Side-chain choices in a minibinder for a DeoR-family transcriptional regulator

How does a small protein hold on to a surface that is partly greasy, partly charged and partly bare backbone? Each polar group it covers gives up water and needs a new partner, while each hydrophobic patch needs a matching shape. Our target, a DeoR-family transcriptional regulator from Gammaproteobacteria, poses this problem where a strand edge lies beside helices and loops.

The target sequence is: MNSRQQTILQMVIDQGQVSVTDLAKATGVSEVTIRQDLNTLEKLSYLRRAHGFAVSLDSDDVETRMMSNYTLKRELAEFAASLVQPGETIFIENGSSNALLARTLGEQKKNVTIITVSSYIAHLLKDAPCEVILLGGVYQKKSESMVGPLDTPVHPAGTFQQSIYWY

The starting binder, 89 residues long, is: GLTARERNFPSEEEQRRVIEEAKRQGASEEDIEVLRRAMERMKRTFDEVLPDVPNVIVIPQLDDFPGSPKARLAFKLLMTARFEHVRRQ

The two are predicted to dock like this:
Amino acid sequence: MNSRQQTILQMVIDQGQVSVTDLAKATGVSEVTIRQDLNTLEKLSYLRRAHGFAVSLDSDDVETRMMSNYTLKRELAEFAASLVQPGETIFIENGSSNALLARTLGEQKKNVTIITVSSYIAHLLKDAPCEVILLGGVYQKKSESMVGPLDTPVHPAGTFQQSIYWY
Amino acid sequence: GLTARERNFPSEEEQRRVIEEAKRQGASEEDIEVLRRAMERMKRTFDEVLPDVPNVIVIPQLDDFPGSPKARLAFKLLMTARFEHVRRQ
């Protein structure tokens, strides 16, 4: 990811939704270039595009995102689910298609262990027979997931170190 | 002895074989780059989240694989290789 694309992504994360016009103004490139960058970033699942805007994944709930491009997401989720056998341990990170995989495994009643950082995925599986290991860390309310477990480096003046200490 | 990373990730040769098979089946350079990035992300996830968990199958970020038929093929090749690798342990 180049530095312009990093700037675009940071603006979208910070603002939730940013127009193509505003991104072009902020970066100093054409709207055509911005659309190419947004296509790349959306393809890599860093953000979502909508009618002339770039939208943070945190601005939509996970269920809504699962229904976007559902047929394509279902194809990948069902293929991955078909490979899983009883007794296996799998790690499923956050993401709308990954949540669909988790739901599929739960509906199929697969007897597996699922490790995840996503509280949303853990919730989807609450009544399923699979064992769920939800990894701890700093809860990101917008993505409904845990990041930066206790092994994340914390600068001496950093808030994470102070937060861990005070708990 | 082999680390959990070495046991749970495809070898460099296995990764090369997955990429070569995707190319043979018509995947574009752009599709191959998605596949490379997915493997890099899986390695980073393992290193940062799961360094001591043996025999875990790390599922890539599925949203990284776009709607093109060749990107979906690359995903299927990657997943098949990952499950076979872990099962051979």

All the structures and binding effects here are computed, not measured, and may be mistaken.

In the starting model, the binder pairs a short strand with the target's Thr89 and Phe91, runs a loop past the target's Ser97 and Asn98, and lays its fourth helix against the target's Glu75, Leu76 and Phe79. Each step makes one substitution in the binder and is compared with the current lead, the best design so far.

We begin with leucine in place of Ile57, a strand residue that hydrogen-bonds through its backbone to the target's Thr89 and Phe91 and rests against Ile90. With leucine there, predicted binding is far weaker than for the current lead, our starting design. Yet the backbone bonds and the packing survive, and leucine also reaches the target's Glu88. The contacts do not explain this loss.

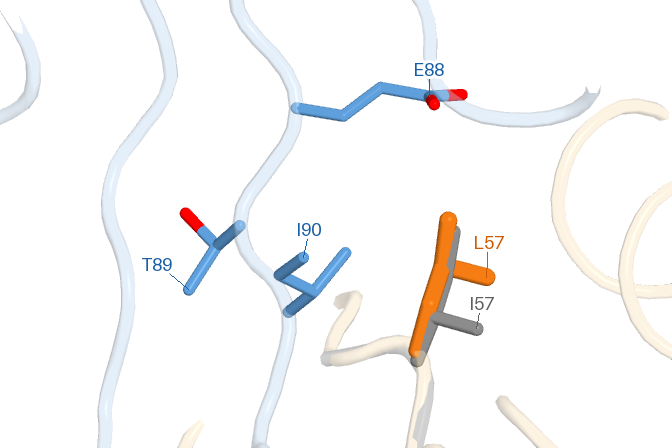
Leucine (orange) in place of the binder's Ile57 (gray), with the target's Glu88, Thr89 and Ile90 in blue. Each close-up shows one of several predicted models, with close polar atoms joined by dashes; the discussion ignores those that don't recur across predictions.

Next comes aspartate in place of Gln61, a loop residue that hydrogen-bonds to the backbone of the target's Asn94. For this variant, binding is predicted to deteriorate. Aspartate forms a salt bridge with the target's Arg65 and a hydrogen bond to Ser96, but the binder shifts, and its Ile57 loses the backbone bond to the target's Thr89. The new polar partners may come at the expense of strand pairing.

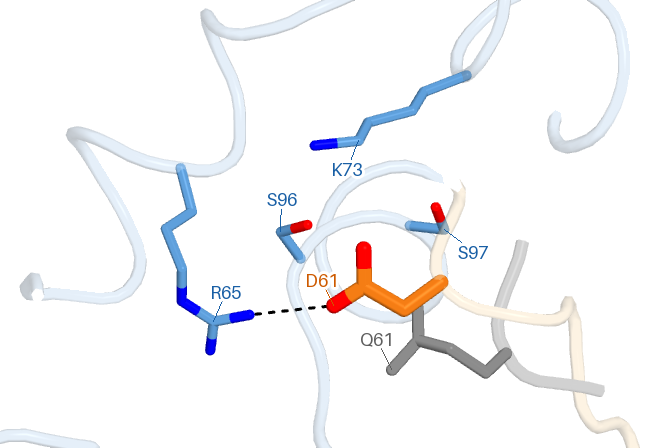
Aspartate in place of Gln61, with the old binder laid onto the new pose, near the target's Arg65, Lys73, Ser96 and Ser97.

Now consider phenylalanine in place of Arg37, which sits in the binder's third helix without lasting contact with the target. The computed consequence is that binding worsens. Phenylalanine finds no steady partner either, and the binder's Asp63 loses its bond to the backbone of the target's Ser96. Any effect is presumably indirect.

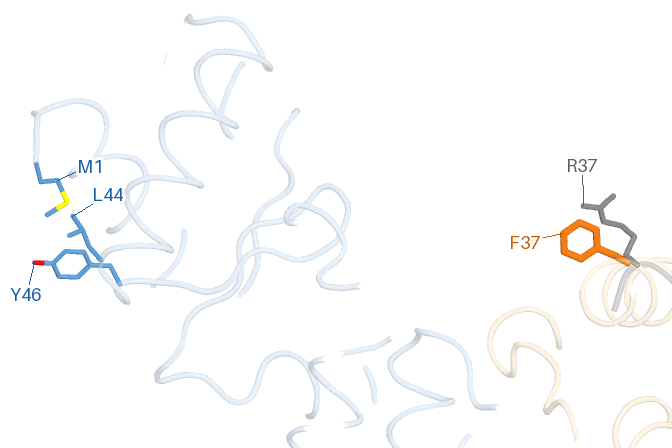
Phenylalanine in place of Arg37, with the target's Met1, Leu44 and Tyr46.

In the fourth helix we put valine in place of Thr80, which only grazes the target's Phe79 and Leu83. Put simply, this binder is expected to stick less tightly. Valine does settle against Phe79, so exchanging a hydroxyl for a methyl adds packing, and the reason for the decline is unclear.

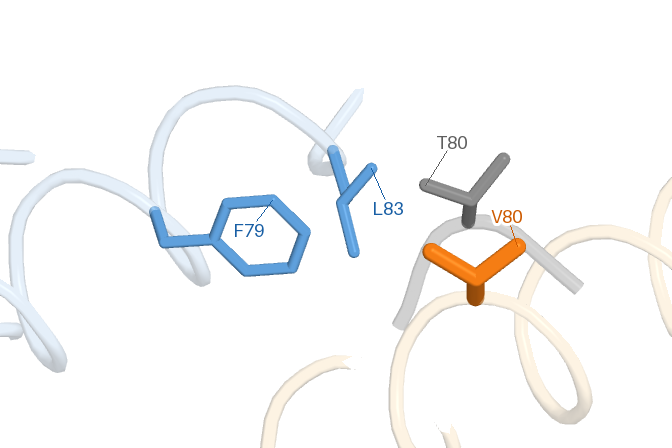
Valine in place of Thr80, beside the target's Phe79 and Leu83.

Back on the strand, we have tyrosine in place of Ile59, which pairs with the backbone of the target's Phe91 and touches both that residue and Leu101. For modelled binding, the substitution is detrimental. Tyrosine reaches the target's Ala80 and hydrogen-bonds to the backbone of Leu76, but the pose moves, and the binder's Val56 and Gln61 lose contacts. The ring is probably too large to fit without displacing its neighbours.

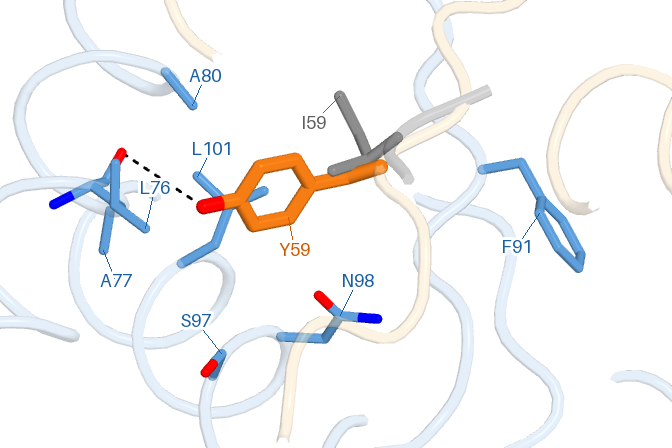
Tyrosine in place of Ile59, among the target's Leu76, Ala80, Phe91, Asn98 and Leu101.

The following step puts phenylalanine in place of Lys76, a fourth-helix residue that forms a salt bridge with the target's Glu75 and leans on Phe79. The computed verdict on binding is strongly unfavorable. The new ring still meets Phe79, but it cannot pair with a carboxylate, so the missing salt bridge is the likely cause.

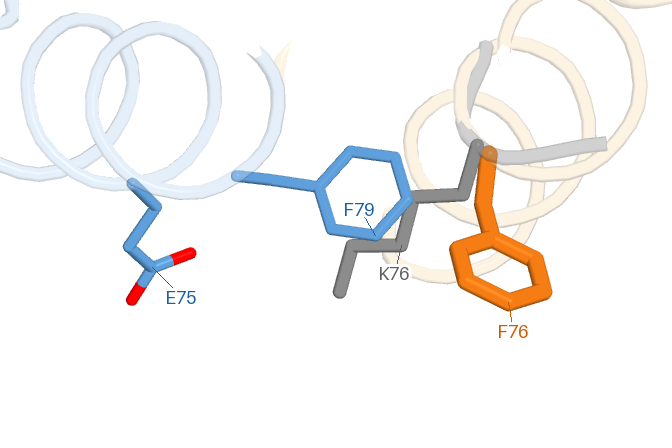
Phenylalanine in place of Lys76, beside the target's Glu75 and Phe79.

We turn to glutamine in place of Val49, which lies in the third helix against the target's Phe91. With glutamine there, predicted binding is about the same as for the current lead, still the starting design. Glutamine merely brushes the target's Phe91, Val117 and Leu135. Other binder residues also cover Phe91, which may make this contact dispensable.

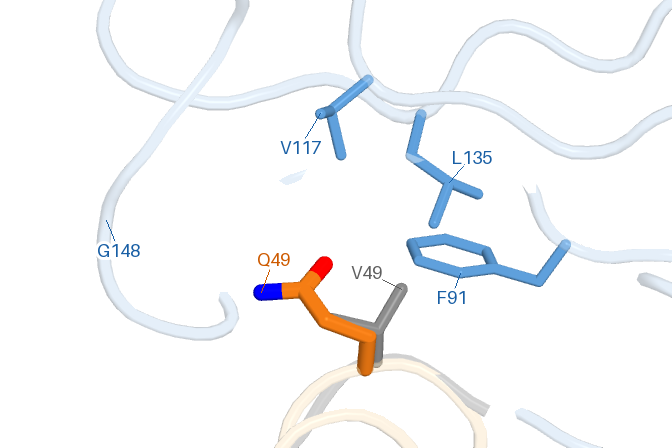
Glutamine in place of Val49, near the target's Phe91, Val117 and Leu135.

Next is methionine in place of Leu62, a loop residue that rests on the target's Ser97 and Asn98 and bonds to Asn98 through its backbone. For this variant, binding is predicted to improve, and it becomes the current lead. Methionine keeps those contacts and extends to the target's Leu76 and Leu101, while the binder's Thr45 gains a hydrogen bond to the target's Glu93. A longer, unbranched chain plausibly fills hydrophobic space that leucine reaches less easily.

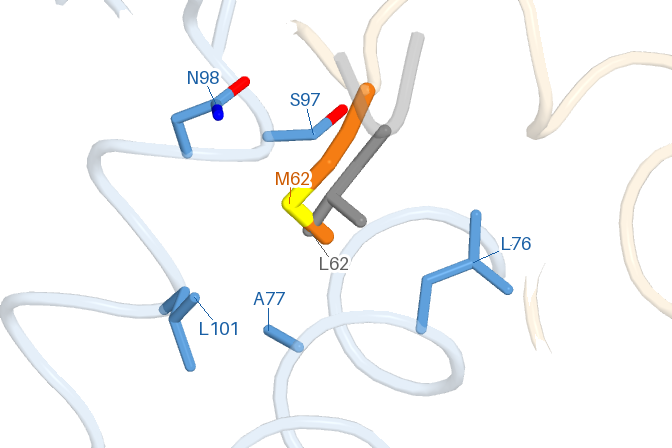
Methionine in place of Leu62, among the target's Leu76, Ser97, Asn98 and Leu101.

Carrying Met62 forward, we examine histidine in place of Gly67, a loop residue with no regular partner on the target. The computed consequence is that binding holds, and glycine stays. Histidine only skims the target's Asn69, probably too lightly to matter.

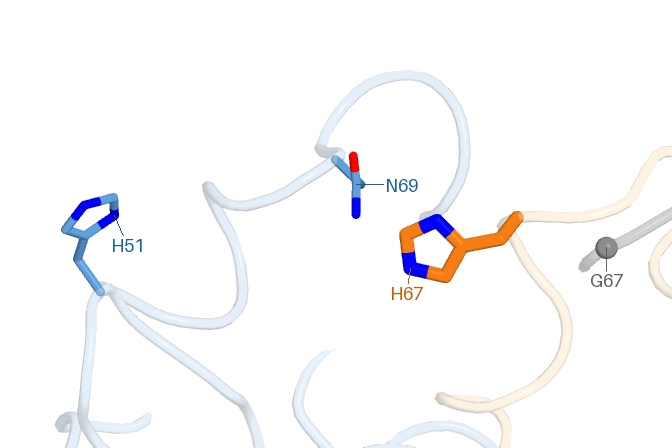
Histidine in place of Gly67, near the target's His51 and Asn69.

Then comes histidine in place of Gln61, which in the current lead makes only glancing contact with the target's Glu93, Asn94, Gly95 and Asn98. Put simply, the binder is expected to stick just as before, so glutamine remains. Histidine lies against Glu93 and bonds to the backbone of Asn94, but the binder's Thr45 and Ile59 lose their hydrogen bonds to Glu93. Gains and losses may cancel.

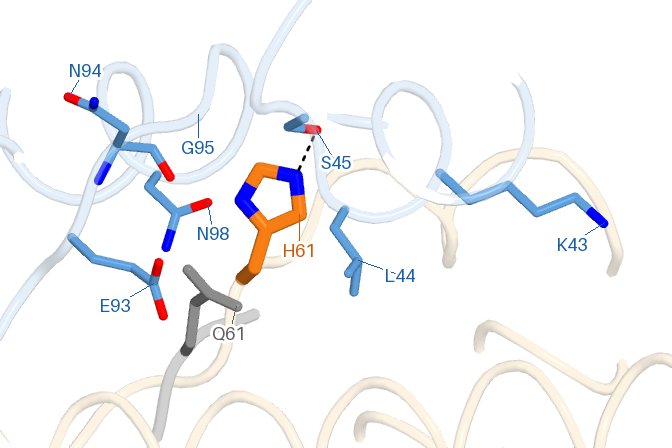
Histidine in place of Gln61, beside the target's Glu93, Asn94, Gly95 and Asn98.

We revisit the strand with valine in place of Ile57, whose backbone pairs with the target's Thr89 and Phe91. For modelled binding, valine is neutral, and the current lead stands. The pairing persists with the shorter side chain, suggesting that the backbone does most of the work here.

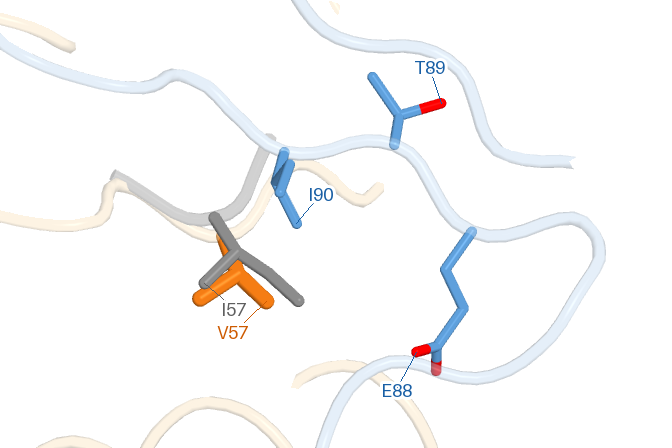
Valine in place of Ile57, beside the target's Glu88, Thr89 and Ile90.

Now take isoleucine in place of Lys76, which still bridges to the target's Glu75 and touches Phe79. The prediction for binding is strongly unfavorable. Like phenylalanine, isoleucine keeps the Phe79 contact and gives up the salt bridge. When an aromatic and an aliphatic side chain fare alike, the lost charge is the simplest explanation.

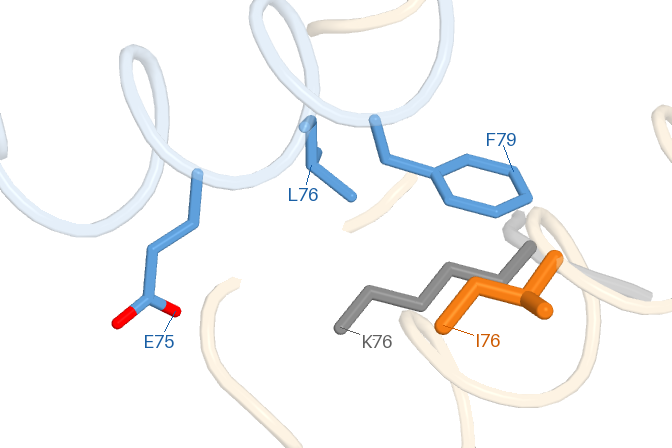
Isoleucine in place of Lys76, with the target's Glu75, Leu76 and Phe79.

One helical turn away, we put leucine in place of Arg72, which also forms a salt bridge with the target's Glu75 and lies along Leu76. With leucine there, predicted binding is far weaker than for the current lead. Leucine touches both target residues but offers no charge. Covering a carboxylate with hydrocarbon while removing its partner is probably costly.

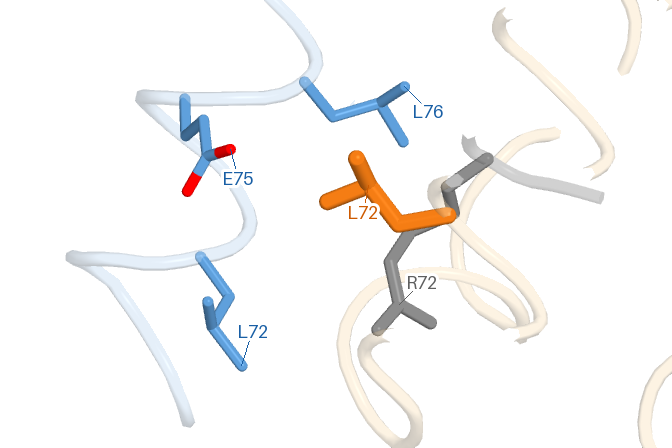
Leucine in place of the binder's Arg72, facing the target's Leu72, Glu75 and Leu76.

The next step is leucine in place of Pro66, a loop residue resting on the target's Leu72, Lys73 and Leu76. For this variant, binding is expected to improve, and it takes over as the current lead. Leucine touches the same residues, while the binder's Met62 now also reaches the target's Ala77. Leucine may cover the patch more fully, or removing proline's constraint may let the loop settle.

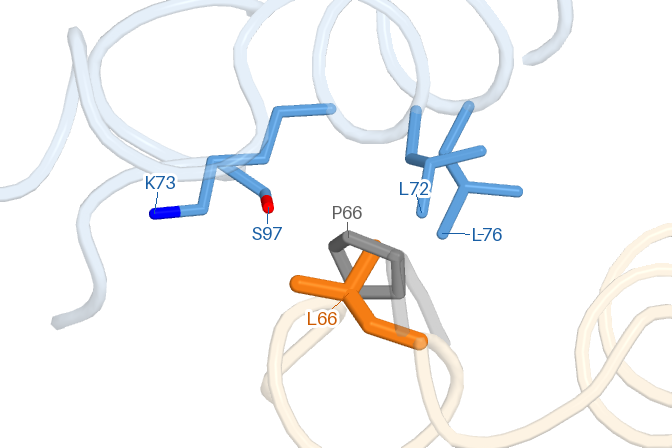
Leucine in place of Pro66, against the target's Leu72, Lys73 and Leu76.

With Met62 and Leu66 retained, we consider valine in place of Arg82, a fourth-helix residue without sustained target contact. The computed consequence is that binding improves, so valine joins the current lead. It makes no steady contact either, and the interface offers no explanation. An effect within the binder itself is possible.

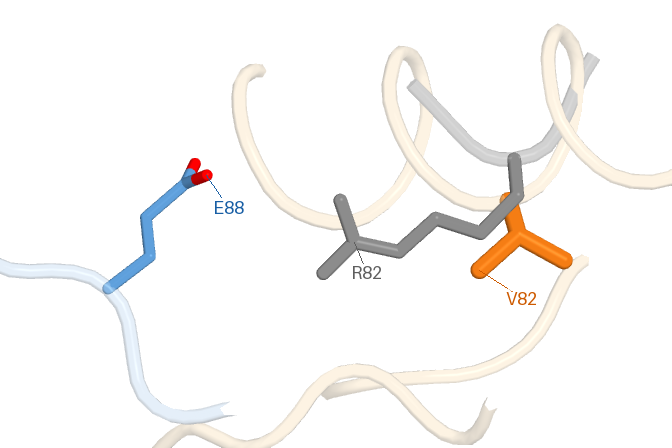
Valine in place of Arg82, with the target's Glu88.

Now we put alanine in place of Ile57, which in this lead touches the target's Glu88 and Ile90 and pairs with Thr89 and Phe91. Put simply, the binder is predicted to stick about as well as before, and isoleucine stays. Alanine gives up the side-chain contacts but keeps the backbone bonds. The binder's Val56 and Phe83 pick up contact with the target's Ile90, perhaps compensating.

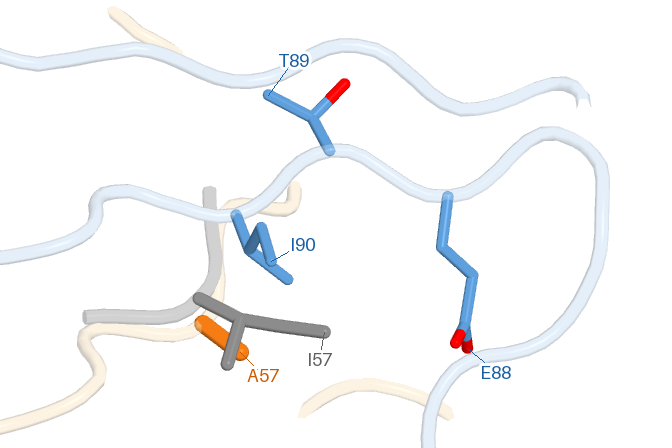
Alanine in place of Ile57, beside the target's Glu88, Thr89 and Ile90.

From the same lead, with the same initial contacts, comes histidine in place of Ile57. For modelled binding, this substitution is neutral, and it is not kept. Histidine preserves the packing and pairing and adds a hydrogen bond to the target's Glu88, which may be worth little in competition with water. Since both smaller and larger residues are tolerated here, size alone does not account for leucine's large penalty in the starting design.

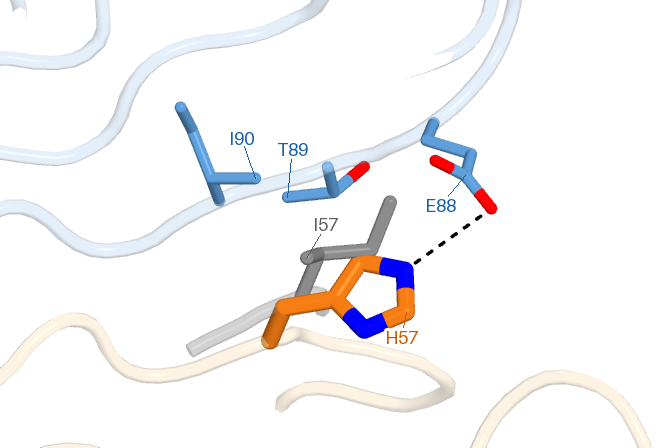
Histidine in place of Ile57, beside the target's Glu88, Thr89 and Ile90.

The best design overall carries methionine in place of Leu62, leucine in place of Pro66 and valine in place of Arg82, and its predicted binding is far better than that of the start.

Its sequence is: GLTARERNFPSEEEQRRVIEEAKRQGASEEDIEVLRRAMERMKRTFDEVLPDVPNVIVIPQMDDFLGSPKARLAFKLLMTAVFEHVRRQ

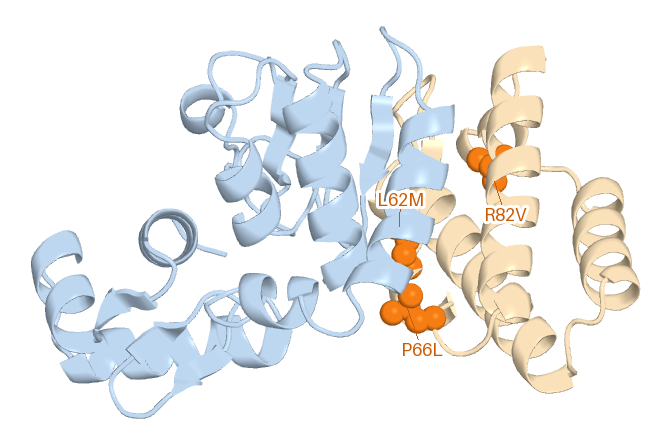
The whole final complex, with the target pale blue, the binder pale orange and the side chains that differ from the start as orange spheres.

So what does this target want? The predictions favor a binder strand whose backbone, at positions 57 and 59, pairs with the target's Thr89, Phe91 and Glu93. Position 57 accepts isoleucine, valine, alanine or histidine, while position 59 prefers isoleucine to tyrosine. In the adjoining loop, they favor methionine at 62 and leucine at 66, both hydrophobic and both reaching the target's Leu76. On the fourth helix, they favor positive charges at 72 and 76, facing the target's Glu75, and valine over arginine at 82. The binder's Asp63, Phe75, Phe83 and Arg87 also sit in the modelled interface, though no step tests them.

Above all, the predictions argue against trading either partner of the target's Glu75 for a hydrophobic residue. They also disfavor aspartate at 61 and tyrosine at 59, whose new contacts come with a shifted pose, and, for less evident reasons, leucine at 57, phenylalanine at 37 and valine at 80.